# Changing a minibinder against a Paenibacillus SLH domain-containing protein

The target was an SLH domain-containing protein from Paenibacillus, possibly only one domain of it.

Target sequence: MLRKQFTCYTVWVAAICIGLMGSGNPVNAAGSGTAGAGSSPVVAATAAAVTAAAAQSPTLSLAVTSNGSKVTVTVTGEQLKDLYAYELTLSFDPAKLSFRTASSGSSGFSVDPIVKNNEIRLAHTKVGKTAGDSGKLQLAAIEFTALQAASSRVAVKSAKLVDSALHSSEMSVKPEITVLPGKAEGTQGTIRDISGHWAEQSILNAIQQGWVSGYPDGTFQPGKEVTRAEFASMMMRAISTGQTTGSQVMAFSDAKKIPAWALSSVQDAVSRGIMNGYADGTFGPSRLITRSEMAAMSVRATGTDTTGGAGSLNFADSGQIPAWAKPYIASAVEKGIMHGRAGSLFAPNAHATRAEAVVVIQSVLEQR

Starting minibinder sequence: MDEDEEELREYLETFIELIEEMGIEPDEEEFEEYFRAYVAFILLLDDDEDDEYANRFRVRRSIERFLKDEFRDRRRRR

Backbone model:
């Protein structure tokens, strides 16, 4: 009953009221011009011919402020024309910045931000029959928590604009800015799956130091096996505060498979010689790291001995240790970075757990 | 019939279903305000074909929250 009343009554009223909203040509148009100008390239070209300057094109700019580990990036539009609604897609380094919230400087409301991997998608609209904003407008204020006291970049990947006549367009300008936070913050609350775990204190210390974090569900998953990309991220966040300038990660045939959140760490690890690719020209970002690989990477990361040790190995499974790994495993054991497992085994081909990675990296930090 | 008019009717029917499910009874001005916002979001988010269903769910939840807060505030003032 109520549904039929709404359908009949509100359809009639809405049809009368929305004649201004977008009964026009391009409700679903592919975007025929630059932002805010209107629906036609001819109209935009005519306006450009009349003006003495290129000041007719909307632009975006970024600014950053920080207060301790709290970082705010603002996106400002300038020379906007009739901006009614917009979508921004931004990229960031999730190993260095954790998204907290976003707000708009325009009236109306925003969709919940979509954060996926290294991207944030924001959308906002005005409400009602009103002209859009023109001139200067703060489109977004995005708050992050800095996870490292290291620089990173935040960039606008795309901006889609909708005017008050509901004509859409997309901006071609893609600004970026460098974020330099005042400090890193380990803001993880109580971790519910490490109480009584043999690595509990090492994990808590690593979280406080800011190079590892728990999952959003309040777990750490200390027994979960670690990928090469994950280990690179944990290690390089622990030992590095600099940003790499190398391009060696791009030389791998599978470089596109390196997750965006790990890209800077993998690049840094490779440029420092801490991690290498495989003989087939791949990095293998999703491969689970072996204990032999962890030993080699950890010894290299000590910074004081980038060659393996000459010590002997006394494990029952020493014959299973790859020849290339023997000097690294010997050095890792001698330095106390790694230890054997039960039954006098090293387990060189076993996969490392998150807990083992944390303990090993803590030992590396002590050696530096 | 104009393809733009047919598409707008589909948006309108979907929006009416949304407000009915929420139990909201907007007046004419409120209906137009919220429907304009709904159409603007569809235009912004509809281009992502890989996430079409996920985008519709997120838009719906955001609009529901906004409408609930807006009607709560307006009822207090009235």
């Amino acid at each position: 009953m109520l549904r039929k009343q709404f359908t009949c009554y509100t359809v009639w009223v809405a049809a009368i009221c929305i004649g201004l909203m977008g009964s026009g040509n391009p409700v679903n148009a592919a975007g025929s011009g630059t932002a805010g100008a209107g629906s036609s390239p001819v109209v935009a070209a005519t306006a450009a011919a009349v003006t003495a300057a290129a000041a007719q094109s909307p632009t975006l700019s970024l600014a950053v402020t920080s207060n301790g580990s709290k970082v705010t990036v603002t996106v400002t539009g300038e020379q906007l024309k009739d901006l009614y609604a917009y979508e921004l897609t931004l990229s960031f380094d999730p190993a260095k910045l954790s998204f907290r919230t976003a707000s708009s400087g325009s009236s109306g409301f925003s969709v919940d931000p979509i954060v996926k991997n290294n991207e944030i998608r924001l959308a906002h609209t005005k409400v009602g029959k009103t002209a859009g904003d023109s001139g200067k407008l703060q489109l977004a204020a995005i708050e992050f928590t800095a996870l490292q006291a290291a620089s990173s970049r935040v960039a606008v990947k795309s901006a889609k604009l909708v005017d008050s006549a509901l004509h859409s367009s997309e901006m071609s300008v893609k600004p970026e800015i460098t974020v330099l936070p005042g400090k890193a913050e380990g803001t993880q609350g109580t971790i519910r799956d490490i109480s009584g775990h043999w690595a509990e204190q090492s994990i808590l210390n690593a979280i406080q130091q800011g190079w590892v974090s728990g999952y959003p569900d309040g777990t750490f998953q200390p027994g979960k096996e670690v990928t090469r990309a994950e280990f690179a991220s944990m290690m390089m966040r622990a030992i590095s505060t600099g940003q790499t300038t190398g391009s060696q990660v791009m030389a791998f045939s599978d470089a596109k498979k390196i997750p965006a959140w790990a890209l800077s760490s993998v690049q840094d690890a490779v440029s420092r010689g801490i991690m290498n690719g495989y003989a087939d020209g791949t990095f293998g970002p999703s491969r689970l790291i072996t204990r032999s690989e962890m030993a080699a990477m950890s010894v290299r990361a000590t910074g004081t001995d980038t060659t393996g040790g000459a010590g002997s190995l006394n494990f029952a499974d020493s014959g299973q240790i790859p020849a290339w790994a023997k000097p690294y495993i010997a050095s890792a054991v001698e330095k106390g970075i790694m230890h054997g497992r039960a039954g006098s085994l090293f387990a060189p081909n076993a996969h490392a757990t998150r807990a083992e990675a944390v303990v090993v990296i803590q030992s590396v930090l002590e050696q530096r | 019939m104009d393809e733009d008019e047919e598409e707008l009717r589909e948006y309108l029917e979907t929006f009416i279903e949304l407000i009915e499910e929420m139990g909201i009874e907007p007046d004419e001005e409120e209906f137009e305000e919220y429907f304009r916002a709904y159409v603007a979001f569809i235009l912004l988010l509809d281009d992502d074909e890989d996430d079409e269903y996920a985008n519709r769910f997120r838009v719906r939840r955001s609009i529901e929250r906004f409408l609930k807060d807006e009607f709560r505030d307006r009822r207090r003032r009235r």

All structures and binding outcomes here were predicted by computer, and none was measured.

## Trial 1: threonine in place of Leu8, alanine in place of Leu45

With threonine in place of the binder's Leu8 and alanine in place of Leu45, computed binding stayed about level. Leu8, in the first helix, had no consistent partner, and threonine only grazed the target's Ala14. Leu45, in the second helix, had brushed the target's Glu87 and Ala123, which the shorter alanine no longer reached. The binder shifted, but little contact had been at stake, and the starting design remained the best so far.

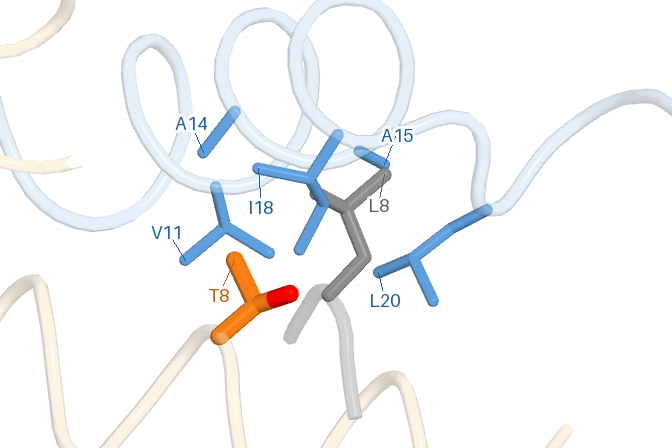
Threonine in place of Leu8 near the target's Ala14, Ile18 and Leu20, with the old side chain gray, the new one orange and target residues blue. Dashes in these pictures mark polar contacts in a single prediction; some don't hold up in repeat predictions, and the text doesn't count them.

## Trial 2: serine in place of Glu17, lysine in place of Glu32

Serine in place of Glu17 and lysine in place of Glu32 made no real difference to computed binding. In the first helix, serine formed a hydrogen bond to the target's Arg3, which glutamate had only skimmed. In the second, reversing the charge removed a salt bridge to the target's Lys129, and the lysine lay against Trp12 instead. As the binder moved, its Phe35 also met the target's Val13. Gains and losses may have cancelled, and neither change was kept.

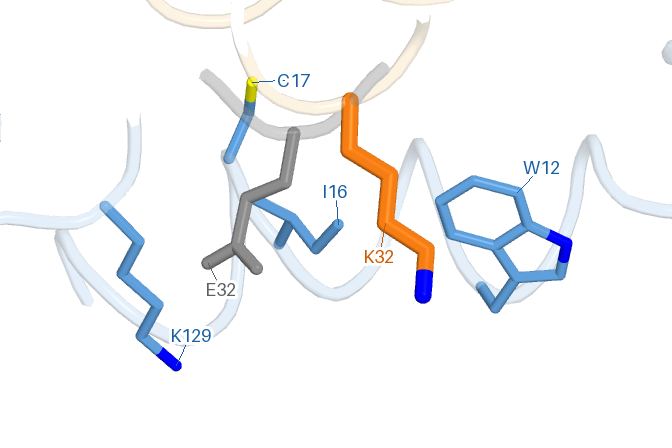
Lysine in place of Glu32, with the target's Trp12, Ile16, Cys17 and Lys129.

## Trial 3: aspartate in place of Glu33, leucine in place of Phe41

Computed binding went up sharply with aspartate in place of Glu33 and leucine in place of Phe41, both in the second helix. Aspartate kept contact with the target's Gly128 but let go of Val127. Leucine occupied the same largely hydrophobic patch as phenylalanine, formed by the target's Phe109, Val111, Ala123, His124 and Thr125.

The binder settled differently. Its Leu45 now rested on the target's Val111 and Ala123, and its Arg36 replaced Leu43 against the target's Leu166. Its Arg58 also no longer sat close to the like-charged target residue Arg121. The smaller side chains may have allowed a better seating, though their contributions could not be separated. Both were carried forward in the new best design so far.

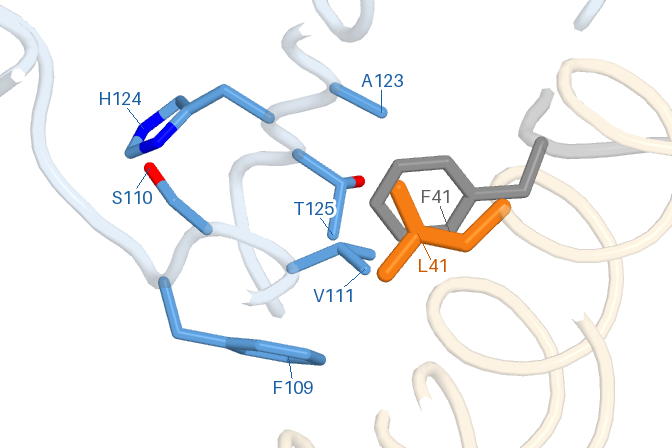
Leucine in place of Phe41 among the target's Phe109, Val111, Ala123, His124 and Thr125.

## Trial 4: leucine in place of Glu28, isoleucine in place of Leu45

Putting leucine in place of Glu28 and isoleucine in place of Leu45 left computed binding essentially unchanged. Position 28, in the second helix, traded the target's Tyr9 for Phe6. Leu45 had lain against the target's Val111, Ile114 and Ala123, whereas isoleucine, which branches nearer the backbone, only grazed Glu87. In the shifted pose, the binder's Ala40 gained the target's Tyr84, while its Leu41 lost Ala123 and His124. The interface seemed able to absorb this rearrangement, and the trial 3 design stood.

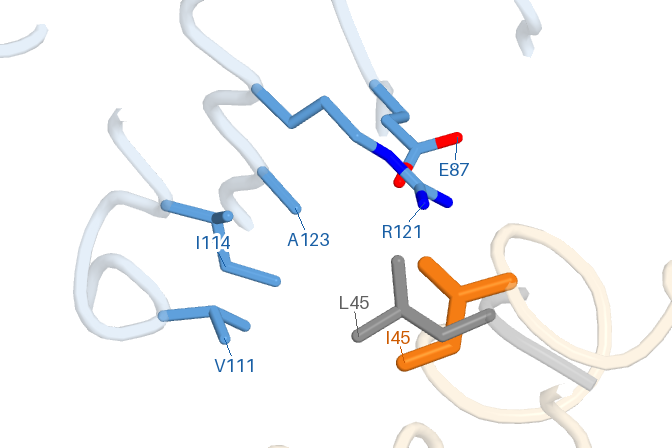
Isoleucine in place of Leu45, with the target's Glu87, Val111, Ile114 and Ala123.

## Trial 5: glutamate in place of Leu8, tyrosine in place of Arg36

Computed binding held steady with glutamate in place of Leu8 and tyrosine in place of Arg36. Leu8 had rested on the target's Cys17, and glutamate made only glancing contact with Cys17 and Ile18. Although the pose shifted, tyrosine reproduced the arginine's contacts, lying against the target's Tyr84 and Leu166 and hydrogen bonding to the backbone of Ser164. This suggested that position 36 did not need a positive charge. The pair was not retained.

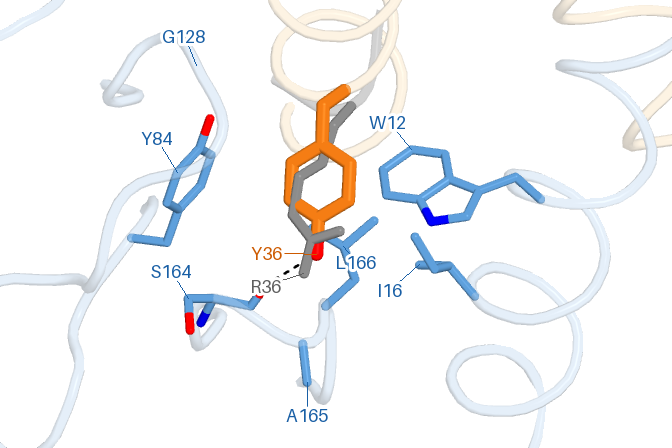
Tyrosine in place of Arg36 beside the target's Tyr84, Ser164 and Leu166.

## Trial 6: isoleucine in place of Leu41, glutamate in place of Leu44

Isoleucine in place of Leu41 and glutamate in place of Leu44 sent computed binding down steeply, and the binder could no longer be placed reliably. Leu41 had filled the patch around the target's Phe109 and Val111. Leu44, one turn along the helix, had contacted the target's Ala85, Tyr86, Glu87, Lys160 and Val162. Burying a negative charge there, next to Glu87, was probably costly, although isoleucine's different shape could also have mattered. Both leucines stayed.

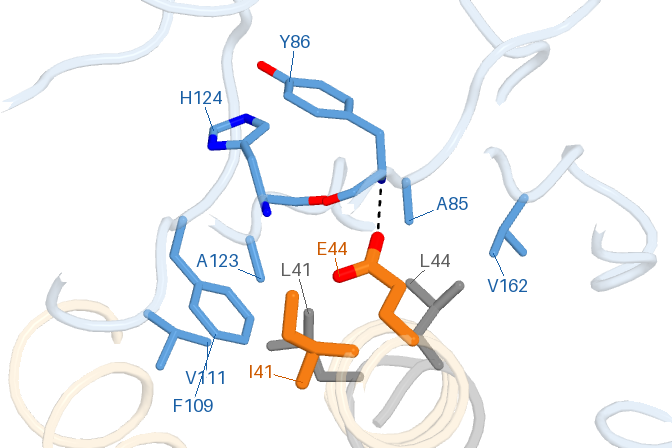
Isoleucine in place of Leu41 and glutamate in place of Leu44, with the target's Ala85, Tyr86, Phe109, Val111 and Val162.

## Trial 7: glutamate in place of Asp47, methionine in place of Asp48

Computed binding went down when the loop after the second helix took glutamate in place of Asp47 and methionine in place of Asp48. Asp47 had formed salt bridges with the target's Arg121 and Lys160, and Asp48 with Arg121. The longer glutamate kept the charge but only brushed Lys160, and the uncharged methionine found no regular partner. Losing these ion pairs was the likely cause, and the changes were dropped.

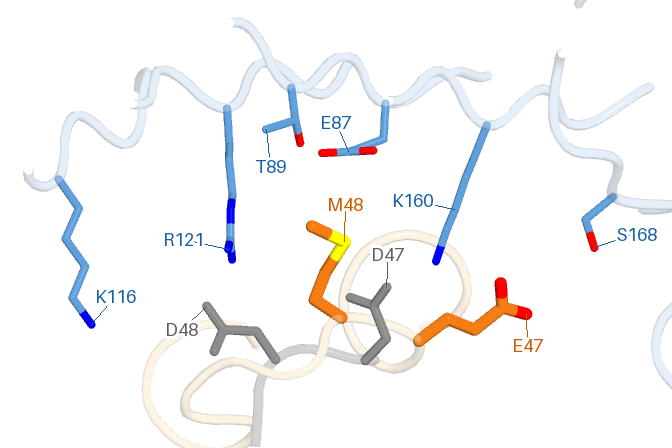
Glutamate in place of Asp47 and methionine in place of Asp48 near the target's Arg121 and Lys160.

## Trial 8: valine in place of Asp33, aspartate in place of Leu41

Valine in place of Asp33 and aspartate in place of Leu41 brought a large fall in computed binding, leaving no trustworthy model of the complex. Asp33 had touched only the target's Gly128, while Leu41 had been enclosed by the patch around Phe109 and Val111. A carboxylate there would have to shed water with no positive partner to compensate. That made aspartate the likelier cause, though it was not tested alone. The best design so far was unchanged.

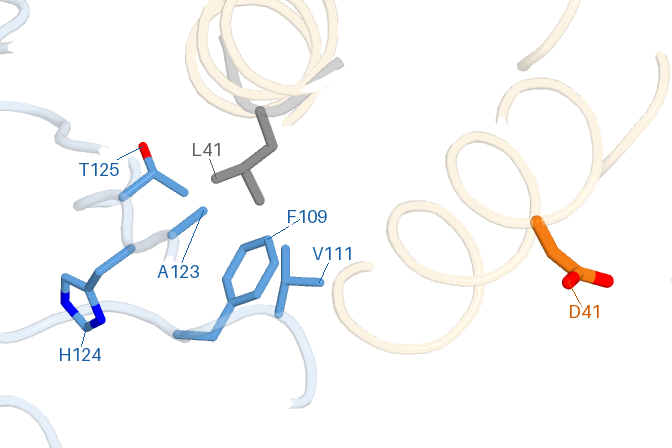
Aspartate in place of Leu41, with the variant laid onto the earlier design's pose beside the target's Phe109, Val111, Ala123, His124 and Thr125.

## Trial 9: tryptophan in place of Glu32, valine in place of Arg36

With tryptophan in place of Glu32 and valine in place of Arg36, computed binding hardly moved. Glu32 had leaned on the target's Trp12, and the broad indole ring instead met Phe6, Tyr9 and Val13. Valine gave up arginine's contact with the target's Tyr84 and its hydrogen bond to Ser164, only skimming Trp12, Ile16 and Leu166. In the altered pose, the binder's Phe31 reached the target's Leu2. New hydrophobic contact may have offset the losses, and neither change was adopted.

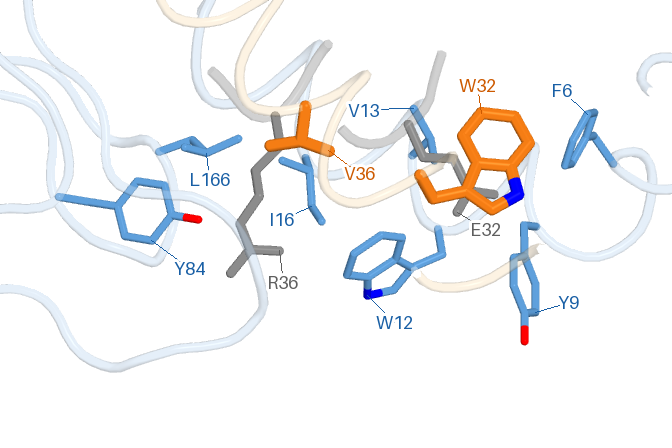
Tryptophan in place of Glu32 and valine in place of Arg36, with the target's Phe6, Tyr9, Trp12, Val13, Tyr84 and Leu166.

## Trial 10: glutamate in place of Asp48, phenylalanine in place of Arg58

Glutamate in place of Asp48 and phenylalanine in place of Arg58 lowered computed binding. Despite its matching charge, glutamate lost the salt bridge to the target's Arg121. Phenylalanine, in the third helix, lay against the target's Ile114 as arginine had. The pose also shifted, but much as it had in trial 5 without penalty. The missing salt bridge, echoing trial 7, was a plausible explanation, though the loss of arginine could have contributed. Both changes were discarded.

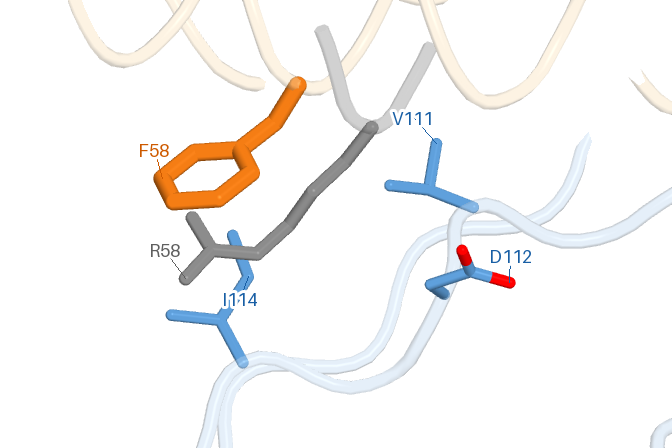
Phenylalanine in place of Arg58, with the target's Val111, Asp112 and Ile114.

## Trial 11: aspartate in place of Glu28, phenylalanine in place of Asp46

Computed binding went up with aspartate in place of Glu28 and phenylalanine in place of Asp46. Position 28 lost its contact with the target's Tyr9, and position 46, in the loop, had no lasting partner before or after. The binder shifted so that its Leu8, Ala37 and Ala40 met the target's Leu20, Val127 and Tyr84, respectively. Meanwhile, Ala37 left the target's Phe109, and Leu41 left Ala123 and His124. Much of this had also happened in trials without a gain, so the contacts did not clearly explain the result. Both changes entered the new best design so far.

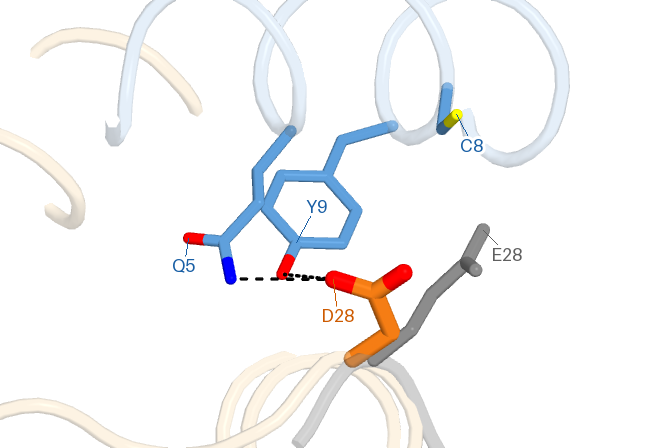
Aspartate in place of Glu28 near the target's Gln5, Cys8 and Tyr9.

## Trial 12: valine in place of Arg58, methionine in place of Phe66

Valine in place of Arg58 and methionine in place of Phe66, both in the third helix, drove computed binding far down. Arg58 had lain along the target's Val111 and Ile114 and hydrogen bonded to the backbone of Asp112, but valine kept only Ile114. Phe66 had spanned the target's Phe109 and Val127, but methionine kept only Phe109.

Despite a couple of new contacts elsewhere, the binder's Tyr34 lost the target's Val127, its Ile63 lost Phe109, and its Asp51 lost a salt bridge to Arg121. Together, the changes appeared to loosen the third helix and its neighbours, and they were set aside.

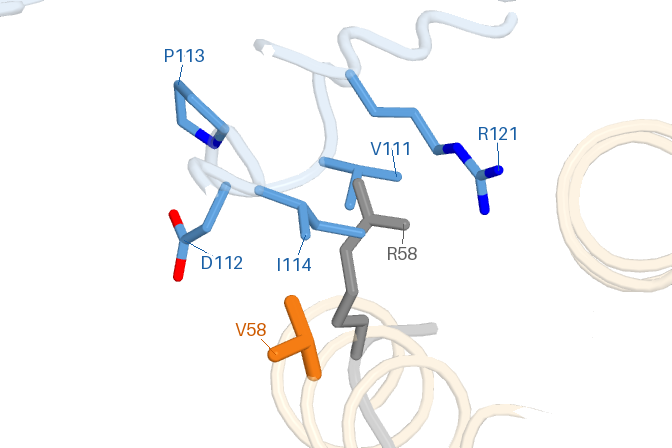
Valine in place of Arg58, with the target's Val111, Asp112, Ile114 and Arg121.

## Trial 13: glutamine in place of Arg36, glutamine in place of Glu70

Computed binding declined with glutamine in place of both Arg36 and Glu70. At position 36, glutamine kept the target's Tyr84 and gained a hydrogen bond to the backbone of Ser164, but lost Leu166. Position 70, in the third helix, made no consistent contact in either form. Losing Leu166 may have mattered, but valine had scarcely touched it in trial 9 without an overall penalty, so the cause remained uncertain. Neither glutamine was kept.

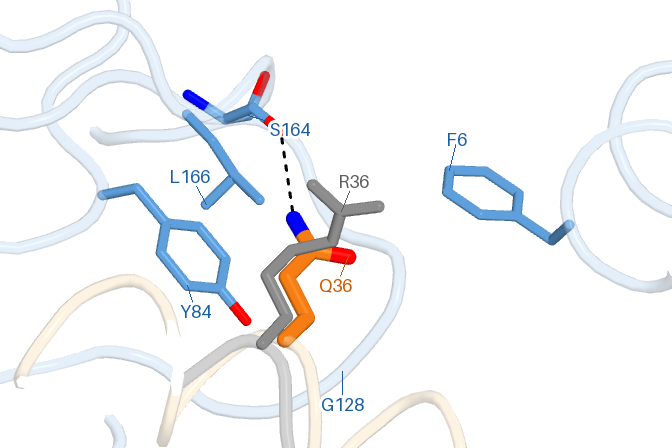
Glutamine in place of Arg36, with the old binder laid onto the new pose beside the target's Tyr84, Ser164 and Leu166.

## The resulting design

The best design overall came from trial 11 and carried Asp28, Asp33, Leu41 and Phe46. Its computed binding was far above the starting design's, and its interface was predicted with confidence.

Final sequence: MDEDEEELREYLETFIELIEEMGIEPDDEEFEDYFRAYVALILLLFDDEDDEYANRFRVRRSIERFLKDEFRDRRRRR

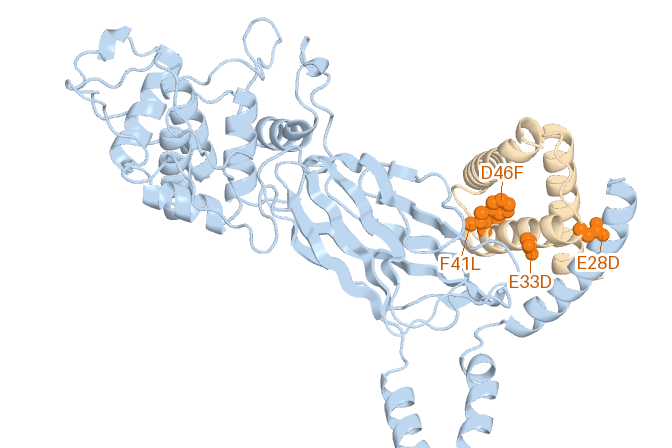
The whole final complex, with the target pale blue, the binder pale orange and the side chains that differ from the start shown as orange spheres.

## What the predictions favored for this target

The predictions favored a hydrophobic core on the binder's second helix: Leu41 against the target's Phe109, Val111 and Thr125, and Leu44 against Ala85, Tyr86 and Val162. Both pairs of changes that put an acid at one of these positions fared very poorly.

On the third helix, they favored a long, hydrogen-bonding Arg58 reaching the target's Asp112 backbone and an aromatic Phe66 spanning Phe109 and Val127. In the loop, they favored acidic side chains near the target's Arg121. Variants that replaced the binder's Asp48 did worse, although Asp51 supplied the salt bridge in the final model.

Binder positions 8, 28, 32 and 45 tolerated varied side chains, and position 36 accepted tyrosine or valine, though the variant with glutamine fell back. Since every trial paired two changes, these preferences were inferences. The patterns to avoid were charge in the hydrophobic core, broken salt bridges in the loop, and trimming positions 58 and 66 together.